The surface this antibody Fv covers on ThiS, a bacterial thiamine biosynthesis protein, takes in a short helix, the loops at either end and parts of nearby strands. It mixes nonpolar side chains with polar and acidic ones.

Target: MIIYLNGEEHQIEAGTSLTTLVSGLVADPRGVAIERNRIIVMKSQWDQTILADGDQLEFVQFVGGG

Starting design: VH: DVKLQESGGGSVKLGGSLKLSCVVSGFSFSLSVLSWVRQTPEKRLELVAVIYPIFGETYYPDNVKGRFTISRDNAENTLYLQMSSLKSEDTALYYCARFDPTNPENTYWGQGTSVTVSS VL: DIQLTQSPASLAVSLGQRATISCRASQSVIFDGKNLLHWYQHKPGQPPKLLIKYASTLVSGVPARFSGSGSGTDFTLNIHPVEEEDTATYYCQHHYSIYSTFGGGTKLEIK

The two are predicted to dock like this:
Amino acid sequence: MIIYLNGEEHQIEAGTSLTTLVSGLVADPRGVAIERNRIIVMKSQWDQTILADGDQLEFVQFVGGG
Amino acid sequence: DVKLQESGGGSVKLGGSLKLSCVVSGFSFSLSVLSWVRQTPEKRLELVAVIYPIFGETYYPDNVKGRFTISRDNAENTLYLQMSSLKSEDTALYYCARFDPTNPENTYWGQGTSVTVSS
Amino acid sequence: DIQLTQSPASLAVSLGQRATISCRASQSVIFDGKNLLHWYQHKPGQPPKLLIKYASTLVSGVPARFSGSGSGTDFTLNIHPVEEEDTATYYCQHHYSIYSTFGGGTKLEIK
Repeated sequence: MIIYLNGEEHQIEAGTSLTTLVSGLVADPRGVAIERNRIIVMKSQWDQTILADGDQLEFVQFVGGG
Repeated sequence: DVKLQESGGGSVKLGGSLKLSCVVSGFSFSLSVLSWVRQTPEKRLELVAVIYPIFGETYYPDNVKGRFTISRDNAENTLYLQMSSLKSEDTALYYCARFDPTNPENTYWGQGTSVTVSS
Repeated sequence: DIQLTQSPASLAVSLGQRATISCRASQSVIFDGKNLLHWYQHKPGQPPKLLIKYASTLVSGVPARFSGSGSGTDFTLNIHPVEEEDTATYYCQHHYSIYSTFGGGTKLEIK
């Protein structure tokens, strides 16, 4: 399925969690904030956030409320 | 189709320098985790460098840290490994590789380029 | 860092018999409900080839005589029946975040 990472098209396997995606694309997830479809996804919810086709993700370094 | 092609290997003396290149096609280069992995004469596979896509972080194991630098040129779809202060234990077959964090079947390797460090 | 220890370092097996290769991780490789432990075959003059993903899932196009098992820290690659083209070095591999490591390799020979 296709998602968009910081505006770029990216192919991923269906059923991929946000935790799996983030841990694979950044070296240190601790300093990362994620917006999914313009809504901040809290780190405690990453495991439970299964990505959908067409999802718009923004990866931001420097975690700070939103 | 996916292709990774290494080049720049050769013979070099102890303490010397060498720059490896890997030209890539067939996938999104800018969103890929890219690595250099070497196979030693003892048939060990060792990660020597990785570069992450989004924030450009790099990682090096201790035995090459400070001597090797991984970099990427997204416009040329080219991954680099700058090696300096070369030691005999750096003699190996050097692969570039792309690892897919969401599907290991989308992991791709080049054919390797040989580096020999001699006294 | 997670260290992977393979045993044996080399193995000679008669054609048609079973080869068993072990991989032990210094700590659990389970992440997000999956064993992030993969098996590769490496033949001279070729790039490494993925055989088994997530400890036990056979990769498409790989012969069914290859199988993987185990969870957490202890993993096994089995080849049965062993064929002449299976002469290679086999590696287990773990990849997670900044950690990517390979086992020391197991050289399989047909005797």

Every structure and binding effect here is computed, not measured. Numbering runs sequentially along each chain. Binder residues are marked heavy-chain or light-chain, and unmarked residues are the target's. Each variant is compared with the parent, the best design so far.

Problem: True or false: heavy-chain S30G and E57M with light-chain D32S change binding very little.

Solution: False; predicted binding deteriorates sharply. The original residues hydrogen-bond to E8, the A27 backbone, and S17 and T20, respectively. Losing these polar anchors may explain it, but the variant cannot be placed reliably on the target.

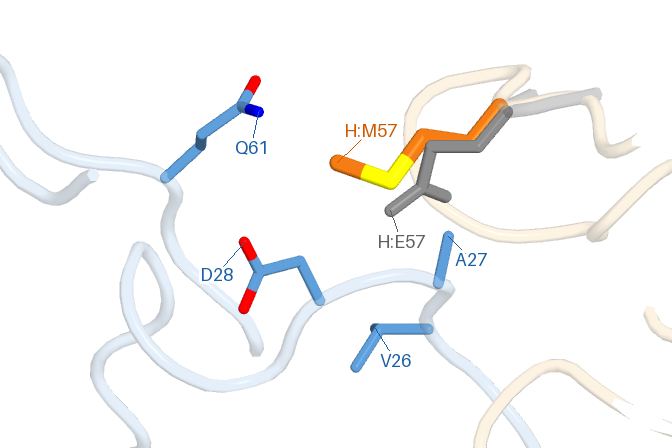
Heavy-chain E57M near V26, A27 and D28, with the old side chain gray, the new orange and target residues blue. Dashes in these pictures mark polar contacts in a single prediction; a bond that most other predictions lack is treated as absent in the text.

Problem: Are heavy-chain S30P, P53L and F55W predicted to strengthen or weaken binding?

Solution: To weaken it greatly. In the parent, heavy-chain P53 rests against L25, and heavy-chain F55 against V26, V32 and F59 through Q61. Larger replacements may crowd this patch, while proline cannot donate a hydrogen bond to E8. No trustworthy structure emerges to check this.

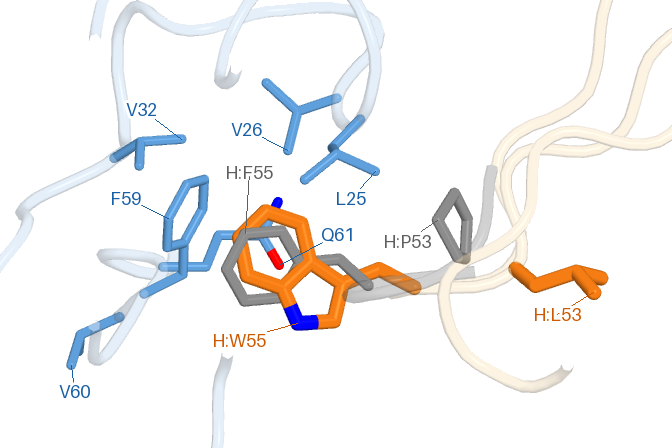
Heavy-chain F55W and P53L beside L25, V26, V32 and F59.

Problem: After heavy-chain L31D, P53Q and P101F, does the antibody bind more or less avidly?

Solution: Far less avidly, by prediction. Heavy-chain L31 originally meets L5, E8 and H10, and both prolines touch L25. Aspartate near E8 could be repelled, and removing prolines could loosen the loops, though the variant's position is too uncertain to tell.

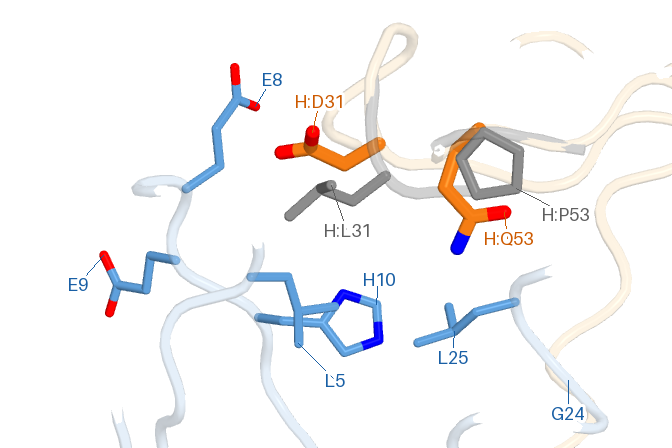
Heavy-chain L31D and P53Q near L5, E8, H10 and L25.

Problem: Sort heavy-chain L31F, P53T and E57F into one of three bins: stronger binder, weaker binder or no change.

Solution: Weaker binder, as modelled, again with no dependable placement. Phenylalanine cannot keep the glutamate's hydrogen bond to the A27 backbone. Every variant replacing heavy-chain P53 has fared poorly, but always with other mutations present.

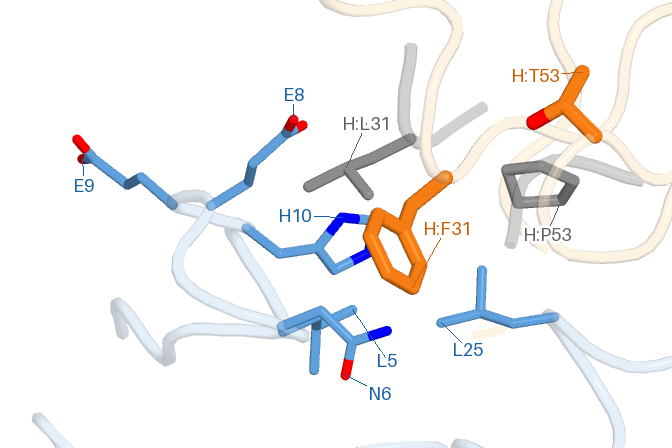
Heavy-chain L31F and P53T near L5, E8, H10 and L25.

Problem: Predict the outcome of heavy-chain P101R on complex formation.

Solution: Complex formation is predicted to be favoured, and this variant becomes the parent. Proline in CDR-H3 touched G24 and L25. Arginine lies along S23 and G24 and hydrogen-bonds to the S23 backbone, while heavy-chain T102 gains contact with T20. A long donor plausibly suits the helix end, where carbonyls tend to be exposed.

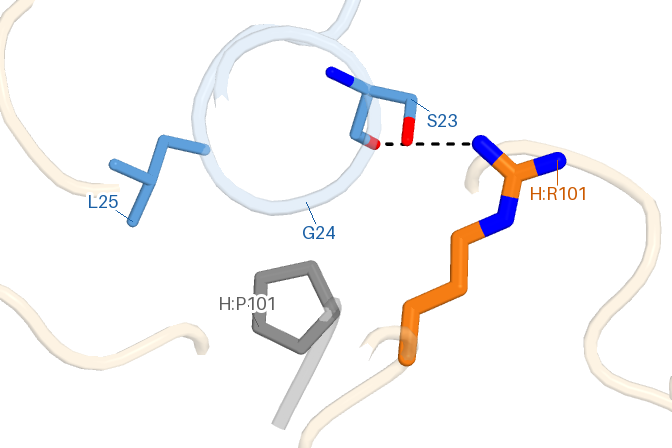
Heavy-chain P101R beside S23, G24 and L25.

Problem: True or false: heavy-chain S30R and N103F change binding very little.

Solution: True, in the prediction, so the parent stays. Phenylalanine spreads over Q11, I12 and E13, where asparagine only grazed E13. However, arginine merely leans on E8, without serine's hydrogen bond, and heavy-chain I54 leaves L25.

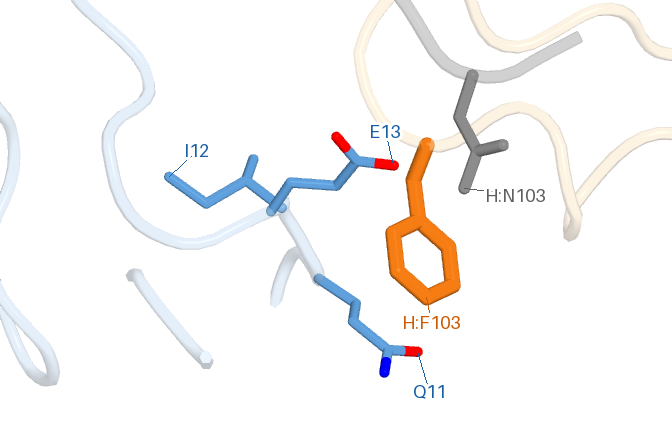
Heavy-chain N103F beside Q11, I12 and E13.

Problem: Is heavy-chain N103F alone predicted to strengthen or weaken binding?

Solution: Neither; predicted binding stays about the same, and the mutation is set aside. The ring again covers Q11 through E13, so more contact need not mean more affinity. The comparison suggests that heavy-chain S30R also did little in the previous variant.

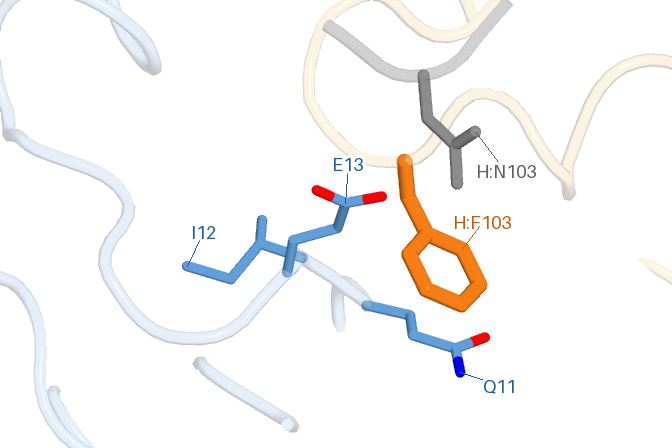
Heavy-chain N103F alone, with Q11, I12 and E13.

Problem: After heavy-chain V33S and Y52G with light-chain I98L, is binding more or less avid?

Solution: Much less avid, the prediction says. Serine brushes G24 as valine did. Glycine gives up tyrosine's contact with L25 through A27, although the new leucine spans that stretch. Heavy-chain E57 and R101 lose hydrogen bonds to the D28 and S23 backbones. Glycine may loosen CDR-H2, but no mutation is isolated.

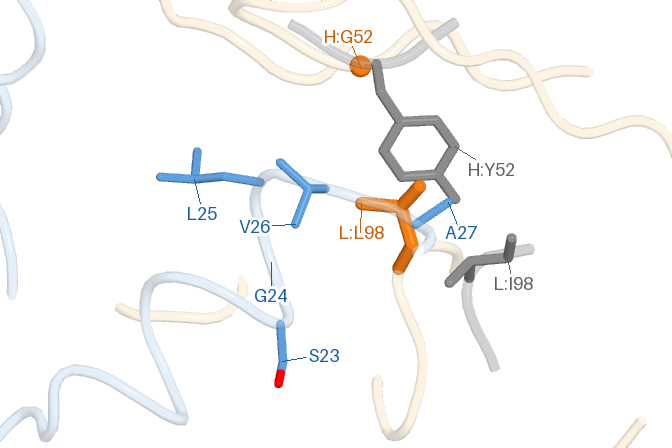
Light-chain I98L and heavy-chain Y52G near L25, V26 and A27.

Problem: Sort heavy-chain L31V and F55D: stronger, weaker or no change?

Solution: Weaker, as computed. Valine keeps E8 but loses L5 and H10. Aspartate retains V26 but abandons the rest of phenylalanine's largely nonpolar patch. It hydrogen-bonds to the A27 and D28 backbones while heavy-chain E57 loses those same bonds, so nonpolar contact seems to be surrendered for little gain.

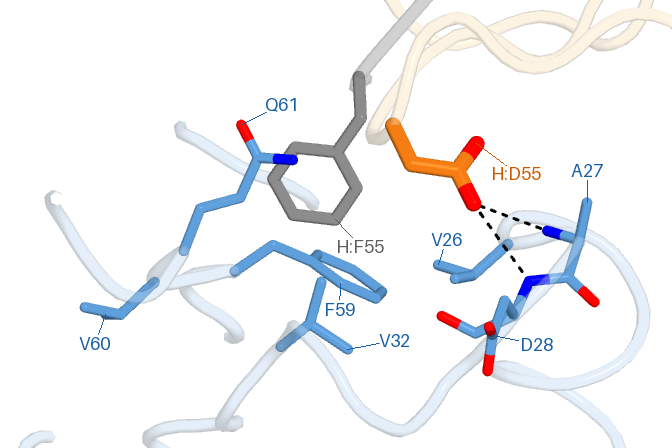
Heavy-chain F55D among V26, A27, D28, V32 and F59.

Problem: Predict the outcome of heavy-chain F55I and N103F with light-chain Y96S.

Solution: Complex formation is predicted to be favoured, and all three carry forward. Isoleucine keeps V26 and V32, and heavy-chain I54 shifts from L25 to V26. Phenylalanine covers Q11 through E13, while light-chain position 96 makes no lasting contact either way. Since heavy-chain N103F was neutral alone, the gain probably involves the other mutations or their combination.

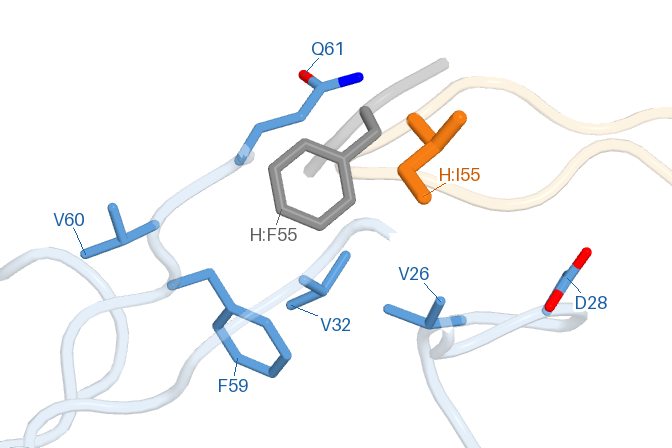
Heavy-chain F55I near V26, V32, F59 and Q61.

Problem: True or false: heavy-chain L31N changes binding very little.

Solution: True, as modelled; the parent is retained. Leucine touched L5 and E8. Asparagine stays against L5 and hydrogen-bonds to its backbone, and heavy-chain S30 regains a hydrogen bond to E8. Polar contact apparently compensates for nonpolar contact here.

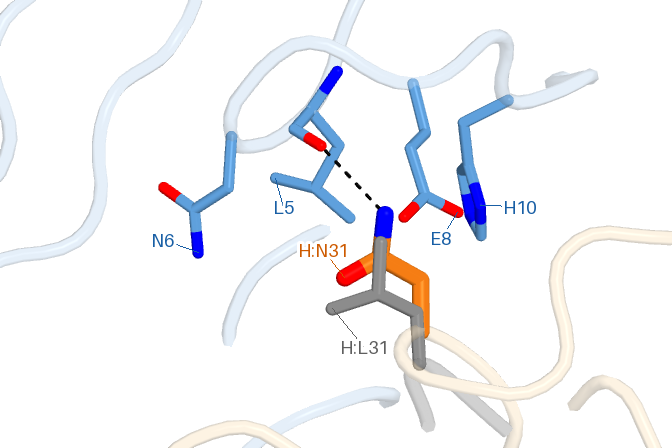
Heavy-chain L31N beside L5, N6 and E8.

Problem: Are heavy-chain E57D and E105R with light-chain D32E predicted to strengthen or weaken binding?

Solution: To weaken it. The shorter aspartate loses V26 and the hydrogen bonds to the A27 and D28 backbones. The longer glutamate loses those to S17 and T20 and sits near acidic D47. Arginine removes a like charge near E13 but finds no steady partner. Both acid swaps preserve charge, so reach probably matters.

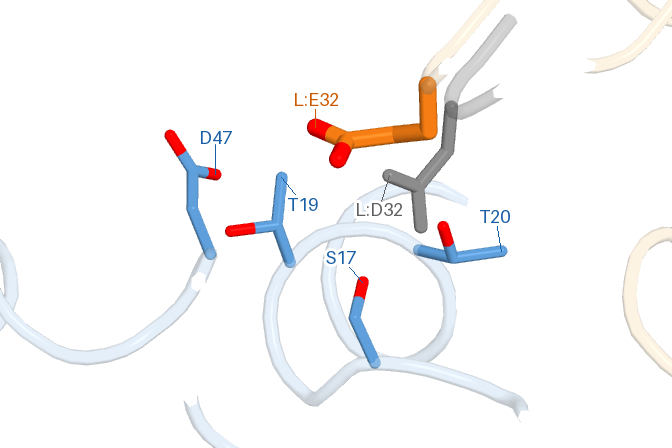
Light-chain D32E near S17, T20 and D47.

Problem: After heavy-chain S30R and Y52A, is binding more or less avid?

Solution: More avid, by prediction, giving a new parent. Serine hardly reached E8, whereas arginine now forms a salt bridge with it and hydrogen-bonds to the N6 backbone. Alanine gives up most of tyrosine's contact with L25 through A27, yet heavy-chain N106 gains a hydrogen bond to Q11 and light-chain S97 one to the S23 backbone. Removing the ring may let the antibody settle differently, though neither mutation is tested alone.

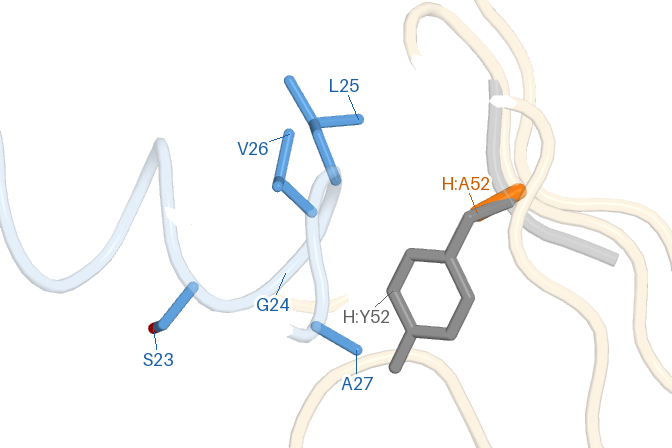
Heavy-chain Y52A beside L25, V26 and A27.

Problem: Sort heavy-chain L31K with light-chain F31N: stronger, weaker or no change?

Solution: Much weaker, as computed. Lysine leaves L5 and E8 for H10 and the E9 backbone. Asparagine only skims the helix, where phenylalanine covered T19, T20 and S23. Heavy-chain T102 also loses its backbone hydrogen bond with E13. Either mutation could be responsible.

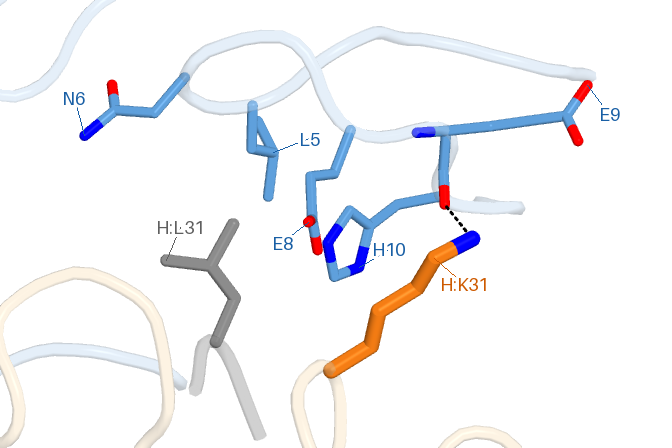
Heavy-chain L31K near L5, E8, E9 and H10.

Problem: Predict the outcome of heavy-chain L31N in the current parent.

Solution: It is predicted to leave complex formation essentially unaffected, so leucine stays. Asparagine again trades E8 contact for a hydrogen bond to the L5 backbone. Both residues keep L5, which may be what counts.

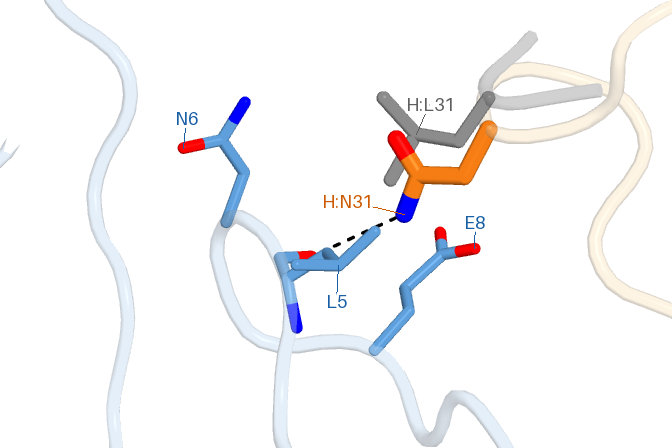
Heavy-chain L31N with L5, N6 and E8.

Problem: True or false: heavy-chain R101P and F103H change binding very little.

Solution: False; predicted binding deteriorates. Proline keeps G24 but loses arginine's hydrogen bond to S23. Histidine still covers Q11 through E13 and adds a hydrogen bond to Q11. Given arginine's earlier benefit alone, its removal is the likelier cause.

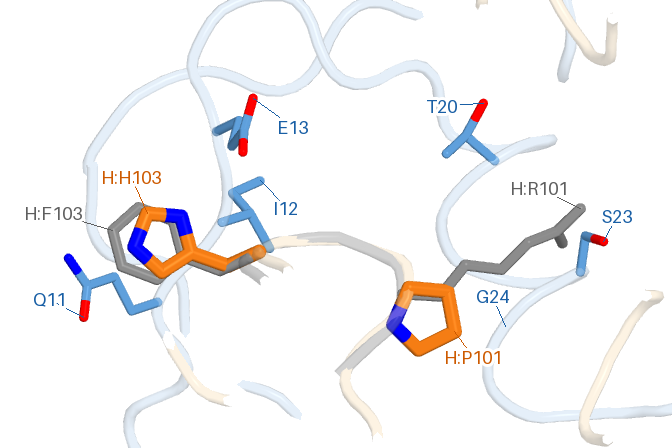
Heavy-chain F103H and R101P near Q11, E13, S23 and G24.

Problem: Are light-chain Y54D and S97W predicted to strengthen or weaken binding?

Solution: To weaken it greatly. Tyrosine lay against E13, whereas aspartate makes no stable contact and may be repelled. Tryptophan touches S23 without serine's hydrogen bond to its backbone. Its bulk may also disturb the fit, as heavy-chain I55 loses V26.

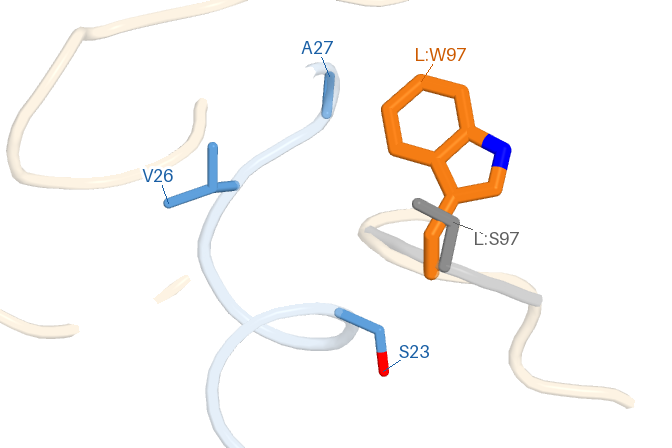
Light-chain S97W near S23, V26 and A27.

The best design carries heavy-chain S30R, Y52A, F55I, P101R and N103F with light-chain Y96S. It is predicted to bind far better than the start, with a confidently modelled interface.

Final design: VH: DVKLQESGGGSVKLGGSLKLSCVVSGFSFRLSVLSWVRQTPEKRLELVAVIAPIIGETYYPDNVKGRFTISRDNAENTLYLQMSSLKSEDTALYYCARFDRTFPENTYWGQGTSVTVSS VL: DIQLTQSPASLAVSLGQRATISCRASQSVIFDGKNLLHWYQHKPGQPPKLLIKYASTLVSGVPARFSGSGSGTDFTLNIHPVEEEDTATYYCQHHSSIYSTFGGGTKLEIK

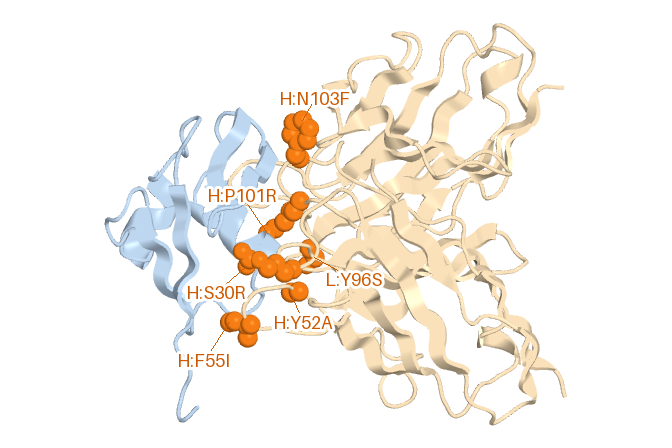
The whole final complex, with the target pale blue, the binder pale orange and side chains that differ from the start as orange spheres.

The predictions favour nonpolar cover over L25, V26, V32 and F59, shared among heavy-chain V33, P53, I54 and I55 and light-chain I98. Heavy-chain position 52 can be as small as alanine. Along the helix they favour light-chain F31, heavy-chain T102 and hydrogen-bond donors for S23: heavy-chain R101, the best-isolated gain, and light-chain S97.

Around this core, they favour heavy-chain glutamate 57 for the A27 and D28 backbones, light-chain aspartate 32 for S17 and T20, and leucine or asparagine at heavy-chain position 31 for L5. The acidic E8 and E13 pair with heavy-chain R30 and light-chain K53, respectively.

Changes to avoid, though seen only in combinations, include replacing heavy-chain P53, glycine at heavy-chain 52, charge at heavy-chain 31 or 55, resizing the two hydrogen-bonding acids, and swapping light-chain F31, Y54 or S97 for side chains of very different size or polarity.